# Side-chain changes in a minibinder against a BrnT family toxin

The target was a bacterial BrnT family toxin.

Target sequence: MEFEWDDDKSEACLRQRGFDFAYATQVFFDPGRTVLPDDRMIYGEVRYQVYGTVTGRLFVVVFTQRGGRFRIISARKANQREVKRYGRLQN

Starting binder sequence: MSEAERRRELFERAMEEVRKKISDPKQRKVAAYTIRSILSMFAALGMEISFDELLEFLEKAMIFNRIKELEAEGGDEEEIEELRKLLQ

Here is the predicted structure of the unmutated complex.
Amino acid sequence: MEFEWDDDKSEACLRQRGFDFAYATQVFFDPGRTVLPDDRMIYGEVRYQVYGTVTGRLFVVVFTQRGGRFRIISARKANQREVKRYGRLQN
Amino acid sequence: MSEAERRRELFERAMEEVRKKISDPKQRKVAAYTIRSILSMFAALGMEISFDELLEFLEKAMIFNRIKELEAEGGDEEEIEELRKLLQ
């Protein structure tokens, strides 16, 4: 898998949330990950959410597929509701 | 059967269901594109998807697409609310 992102957005994520997009890409390698459509879909570009565990914590990454690469749009820690719903309930 | 042949068969089966429910040629093209995008994404992730899972994913994606289309056009708030209920 190859990844890409806006470097300024990744740096902002590190500053605001304590991790960058490179760290967040680990969700894609979680065997228990869940992939969903993103509720912010834009016409002509299908967007997805991936829920995956990194170091014992559930993360949510919004991404799209572009030219054989996954473009990371945003990344955050999952909230409690999402942890209850996606934190291994779909194994 | 190869993975590519399996994905082709999934696409064809899903389009059979689409044609039963959707008569508008424009909406059929949107569905076809969406199915191809879903299958391509799962292949790139190295994940398998069943026919039933593909249909469920497609239904949600088509609902999201319709909501965003209506929002962009300043569309009917009542129709948008009904569609959001289907996603819950």
């Amino acid at each position: 898998m190859e990844f890409e992102w806006d470097d300024d957005k990744s740096e902002a994520c590190l500053r605001q949330r304590g991790f960058d997009f490179a760290y967040a890409t680990q969700v894609f390698f979680d065997p228990g990950r869940t992939v969903l459509p993103d509720d912010r879909m834009i016409y002509g570009e299908v967007r997805y959410q991936v829920y995956g565990t990194v170091t014992g914590r559930l993360f949510v990454v919004v991404f799209t597929q572009r030219g054989g690469r996954f473009r990371i749009i945003s990344a955050r820690k999952a909230n409690q509701r999402e942890v209850k719903r996606y934190g291994r309930l779909q194994n | 059967m190869s993975e590519a042949e399996r994905r082709r068969e999934l696409f064809e089966r899903a389009m059979e269901e689409v044609r039963k429910k959707i008569s508008d040629p424009k909406q059929r093209k949107v569905a076809a594109y969406t199915i191809r995008s879903i299958l391509s994404m799962f292949a790139a992730l190295g994940m398998e998807i069943s026919f039933d899972e593909l249909l469920e994913f497609l239904e949600k994606a088509m609902i999201f697409n319709r909501i965003k289309e209506l929002e962009a056009e300043g569309g009917d708030e009542e129709e948008i609310e009904e569609l959001r209920k289907l996603l819950q």

All structures and binding effects here, however plausible, were computed rather than measured.

## Design 1: F57Y

Binder F57, in helix 3, lay against target V35, L36, P37 and Y48. Once F57Y was introduced, the binder was predicted to be weaker than the starting sequence, which remained the current lead. No reliable bound arrangement emerged. The added hydroxyl may have been hard to bury in this largely nonpolar patch.

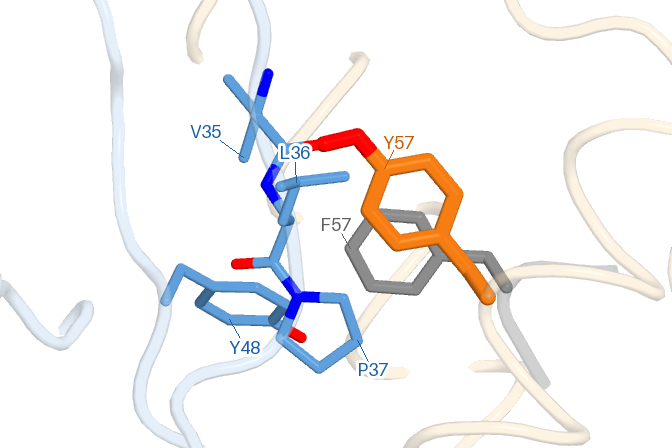
F57Y, with the old side chain in gray, the new one in orange, and target V35, L36, P37 and Y48 in blue. These views use one predicted model apiece and draw its polar contacts as dashes; the text follows the consensus of the predictions, so the two can differ.

## Design 2: T34L

Binder T34, in helix 2, had no consistent contact with the target. The modelled interaction of the T34L variant gained strength, making it the current lead. L34 grazed target V46, and binder S37 gained a hydrogen bond to target Y48. Leucine favors helices more than threonine does, so it may have steadied this stretch.

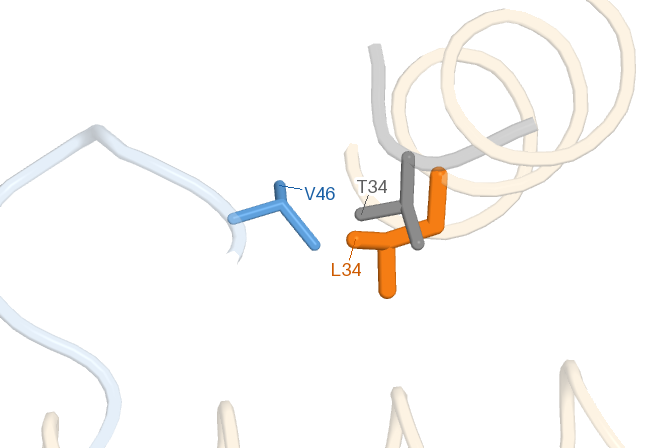
T34L beside target V46.

## Design 3: E82R

Binder E82, in helix 4, made no lasting target contact. The E82R variant was expected to bind more avidly than the current lead and replaced it. R82 stayed off the target too, but binder L34 now met target M41, and binder K68 hydrogen-bonded to the backbone of target D39. Any benefit was presumably indirect.

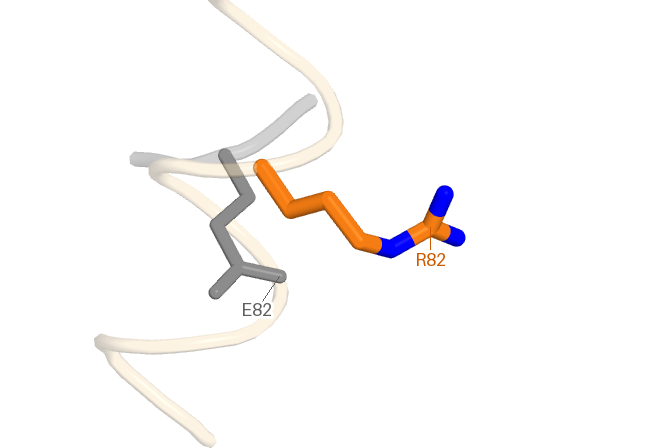
E82R, with no target residue near enough to show.

## Design 4: L55P

Binder L55, in helix 3, did not engage the target. Checked in silico, L55P looked like a major downgrade and was dropped. P55 made no contact either, but the binder shifted. Its F42 and F64 picked up target V35 and M41 respectively, while its L34 left target M41 and its S37 lost a backbone hydrogen bond to target Y48. Proline probably distorted the helix.

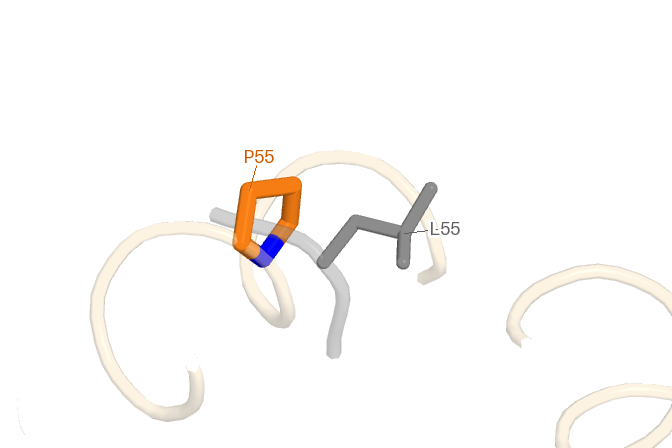
L55P, with no target residue within drawing range.

## Design 5: F57Y

This time F57Y went into the binder carrying T34L+E82R, where F57 still rested on target V35, L36, P37 and Y48. In terms of predicted binding, it made the binder far inferior to the current lead. Again the complex could not be modelled with confidence, suggesting that the patch disfavored the hydroxyl in both backgrounds.

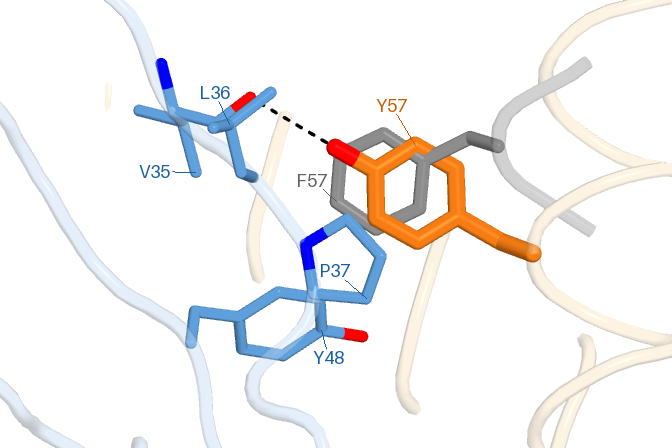
F57Y among target V35, L36, P37 and Y48.

## Design 6: K68S

Binder K68, in helix 3, hydrogen-bonded to the backbone of target D39. With K68S in place, the design became a tighter binder by prediction, and the change was kept. S68 bonded to the backbone of target M41 instead, while binder L34 lost touch with that residue. A short polar side chain may have fitted this target loop better than a long, flexible lysine.

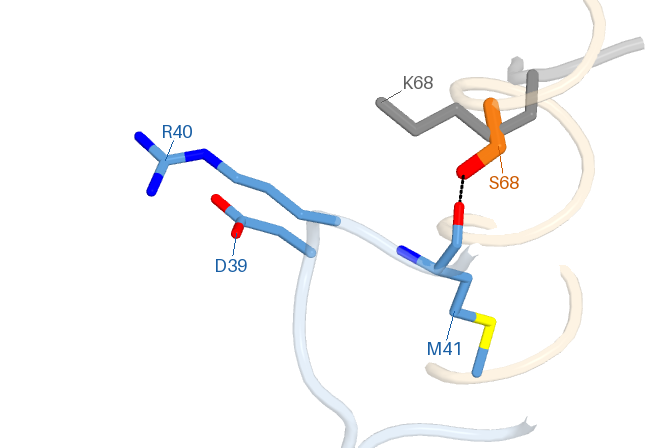
K68S near target D39, R40 and M41.

## Design 7: S37F

Binder S37, in helix 2, sat against target V46 and made backbone and side-chain hydrogen bonds with target Y48. The computed interaction of the S37F variant lost a great deal of strength against the current lead. No dependable placement was found. Phenylalanine lacks the hydroxyl and was probably too bulky for the space.

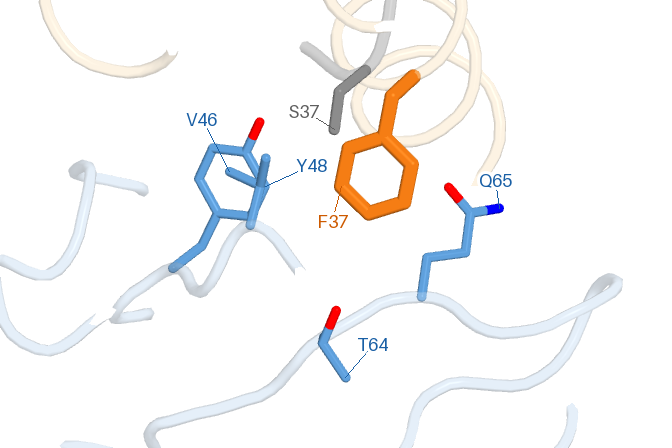
S37F with target V46, Y48, T64 and Q65.

## Design 8: S37E

The same binder serine, with its contacts to target V46 and Y48, next became glutamate. The S37E variant was predicted to bind less avidly than the current lead. E37 only skimmed target V46, Y48 and Q65. Binder F42 reached target V35, but binder Y33 and L34 left target V46, and binder I38 lost its backbone bond to target Y48. Both replacements suggested that this position needed a small residue.

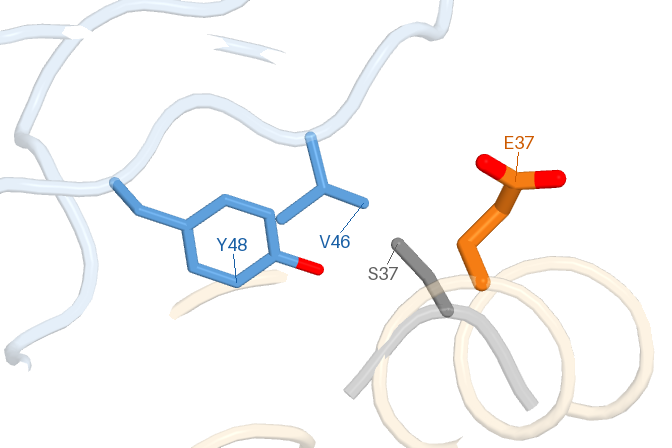
S37E next to target V46 and Y48.

## Design 9: L34H+Q88M

Binder L34 leaned on target V46, while Q88, the binder's last residue, had no regular partner. In silico, L34H+Q88M looked like a severe downgrade, and neither change was kept. H34 only brushed target V46, as M88 did target D39. Binder F42 gained target V35, but binder Y33 and S37 came off V46, and Y33 lost its hydrogen bond to the backbone of target G44. Polar histidine may have loosened this patch, though the changes were not tested separately.

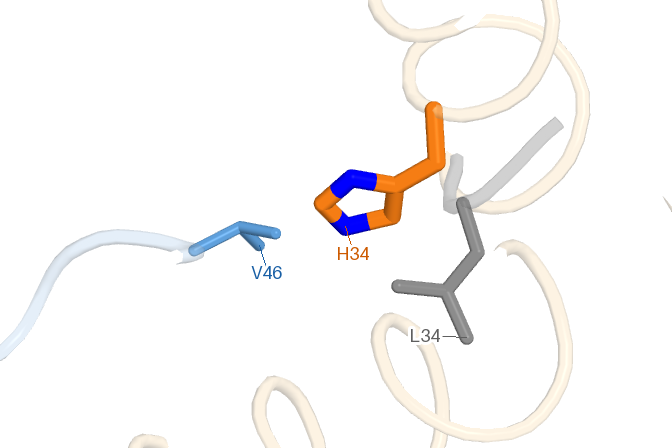
L34H beside target V46.

## Design 10: S40D

Binder S40, in helix 2, hydrogen-bonded to target Q65. For modelled binding, S40D left the design far inferior to the current lead. D40 hardly reached Q65, and binder Y33, L34 and S37 all lost their packing against target V46. The larger, charged side chain may have nudged the helix out of position.

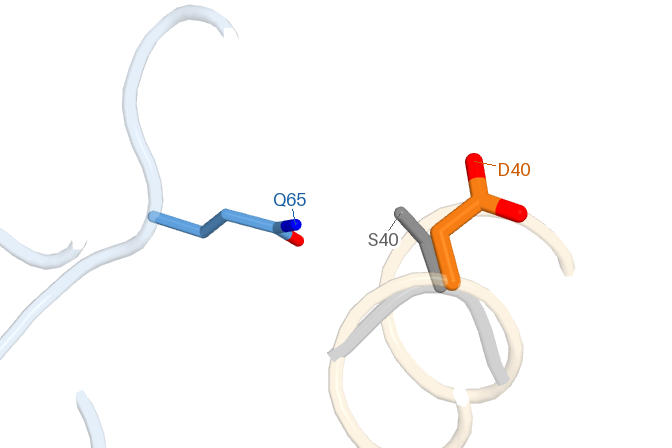
S40D near target Q65.

## Design 11: N65H

Binder N65, in helix 3, lay against target M41. Once N65H was introduced, predicted binding became neither tighter nor weaker, so the current lead stood. H65 touched M41 only lightly, and binder K60 lost contact with target P37. Those contacts apparently mattered little here.

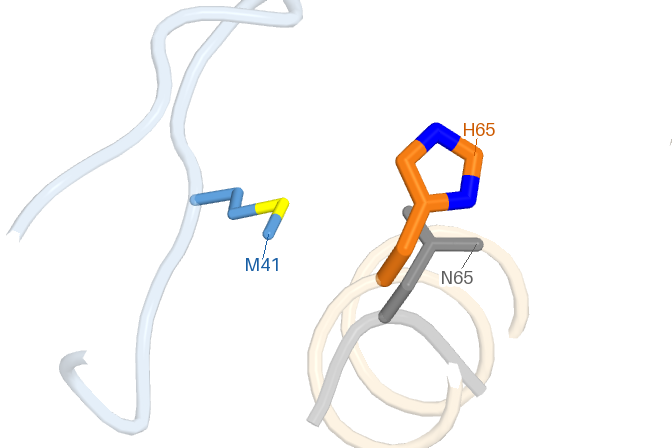
N65H beside target M41.

## Design 12: N65H+I67A

Binder N65, resting on target M41, was now changed together with helix 3 neighbor I67, which had no stable target contact. The predicted interaction of the N65H+I67A variant gained strength over the current lead, and both changes were carried forward. H65 again grazed target M41, and A67 stayed clear. Binder E71 gained a salt bridge with target R40, while binder R84 hydrogen-bonded to the backbone of target D39, despite nearing R40's like charge. Since N65H alone was neutral, I67A seemed to make the difference, by itself or with the histidine, perhaps by letting the helices settle differently.

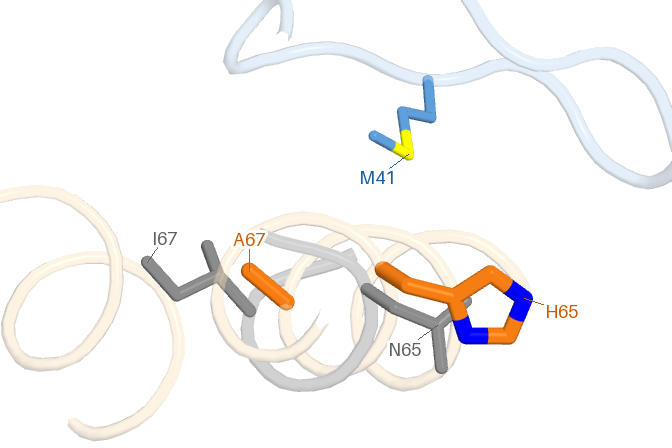
N65H+I67A with target M41.

## Design 13: I38L+R84P

Binder I38, in helix 2, made a backbone hydrogen bond to target Y48. Binder R84, in helix 4, bonded to target D39's backbone and lay against target R40. The I38L+R84P variant was expected to bind about as well as the current lead and was not adopted. It docked differently, with L38 against target V35 and P84 off the target, so the tie said little about either change alone.

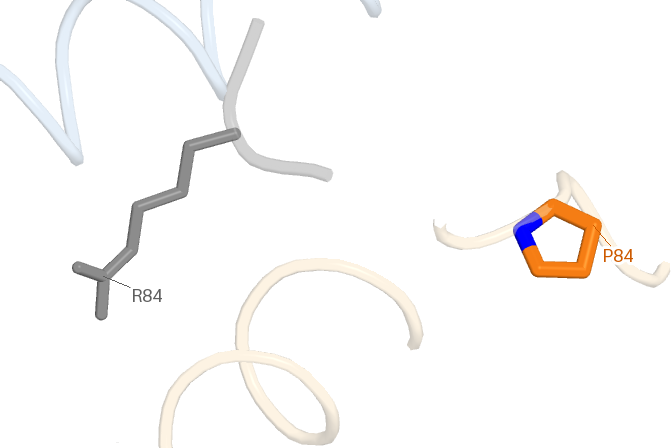
R84P, with the old binder overlaid on the new pose and no target residue close enough to show.

## Design 14: A44M+K60I

Binder A44, in helix 2, touched target F70, and binder K60, in helix 3, touched target P37. Checked computationally, A44M+K60I looked like a large downgrade. M44 spread over target Q65, G68, R69 and F70, while I60 kept P37. Binder F64 gained target R40 and M41, but binder S37 lost target V46 and its backbone bond to target Y48. Methionine's bulk may have levered helix 2 away, although K60I could also have contributed.

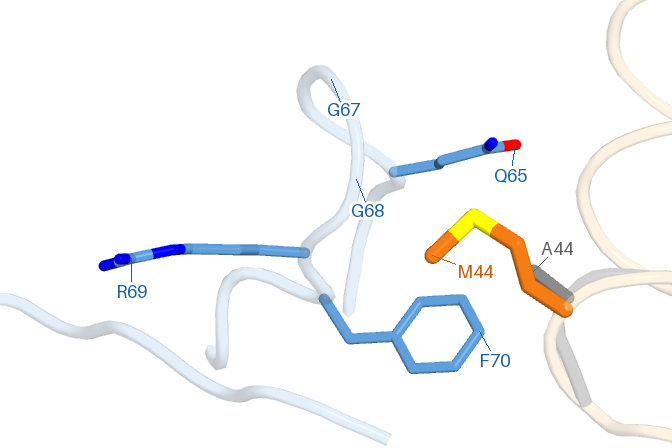
A44M among target Q65, G67, G68, R69 and F70.

## Design 15: E77P+L86M

Binder E77 and L86, both in helix 4, had no persistent target contacts. In terms of predicted binding, E77P+L86M made the binder superior to the current lead, and both changes stayed. Neither new residue engaged the target, and the salt bridge from binder E71 to target R40 disappeared. The contacts did not explain the gain.

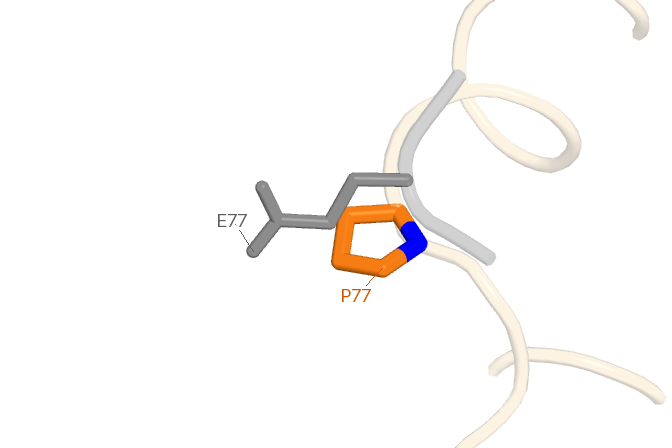
E77P, with no target residue close enough to draw.

## Design 16: S40N

Binder S40 still held its hydrogen bond to target Q65. Once S40N went in, the design became a much weaker binder in the prediction. N40 scarcely touched Q65, and binder A61 and E69 lost target P37 and Y43 respectively. Neutral asparagine fared badly just as aspartate had, pointing to size or geometry more than charge.

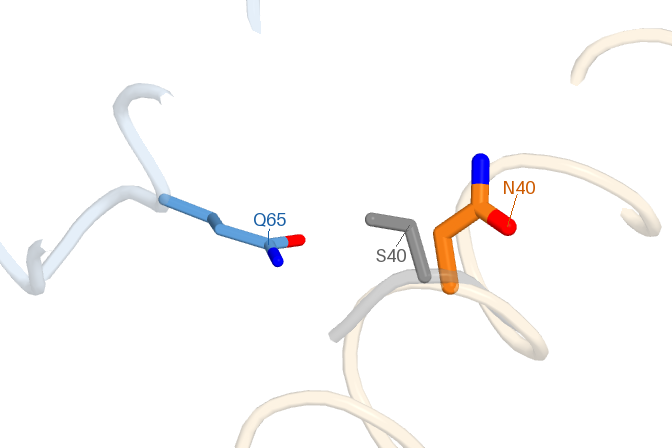
S40N near target Q65.

## Design 17: L34M+A72R

Binder L34 rested on target V46, and binder A72, in helix 3, on target Y43. The modelled interaction of the L34M+A72R variant lost much strength against the current lead. Neither new residue held a contact, and binder S68 and E69 lost their packing with target M41 and Y43 respectively. Either longer side chain may have fitted poorly, but their effects could not be separated.

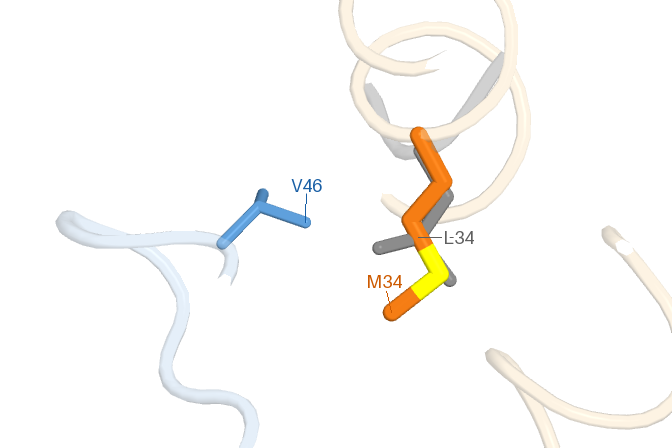
L34M beside target V46.

## Design 18: L45F

Binder L45, in helix 2, nestled among target M1, F28 and F70 and made a backbone hydrogen bond to target R33. The L45F variant was predicted to bind far less avidly than the current lead. It gave no trustworthy bound structure, possibly because the rigid ring overfilled a pocket that suited leucine.

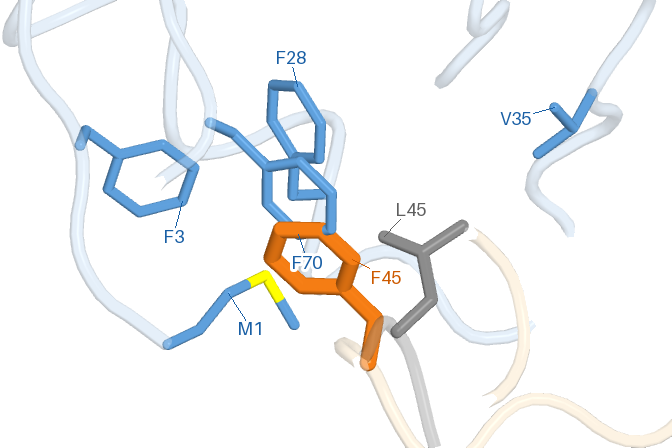
L45F overlaid on the earlier design's pose, with target M1, F3, F28, V35 and F70.

## The final design and what the target favored

The best binder overall was design 15, carrying T34L+N65H+I67A+K68S+E77P+E82R+L86M. It was predicted to bind far better than the start, with a confidently modelled interface.

Final binder sequence: MSEAERRRELFERAMEEVRKKISDPKQRKVAAYLIRSILSMFAALGMEISFDELLEFLEKAMIFHRASELEAEGGDPEEIERLRKMLQ

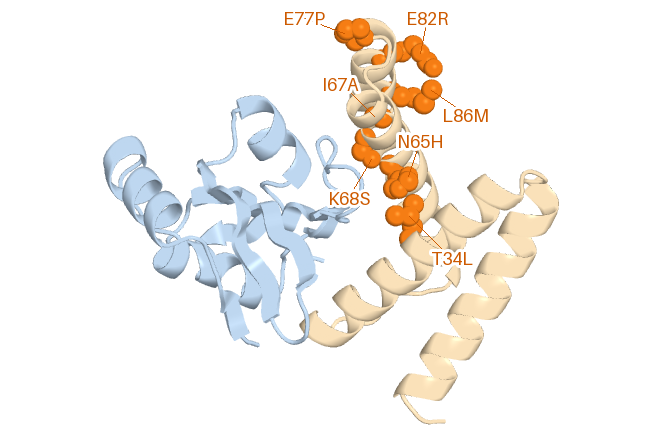
The whole final complex, with the target in pale blue, the binder in pale orange and side chains that differ from the start as orange spheres.

Along binder helix 2, the predictions favored small polar residues amid nonpolar packing. Serines at 37 and 40 hydrogen-bonded to target Y48 and Q65. Binder Y33 and L34 covered target V46, binder M41 met target V35, Y48 and F63, and binder A44 and L45 sat against target F70, with the leucine also reaching target M1 and F28.

On helix 3, they favored phenylalanine at 57 against the target's strands and serine over lysine at 68. Binder F64, H65, S68, E69 and A72 lined the target stretch from P37 to Y43, joined by R84 from helix 4. Several gains also came from changes with no direct target contact.

The predictions argued against larger residues at binder positions 37 and 40, phenylalanine at 45, tyrosine at 57 and proline at 55. Replacing L34 or enlarging A44 or A72 also looked risky, though that evidence came only from paired changes.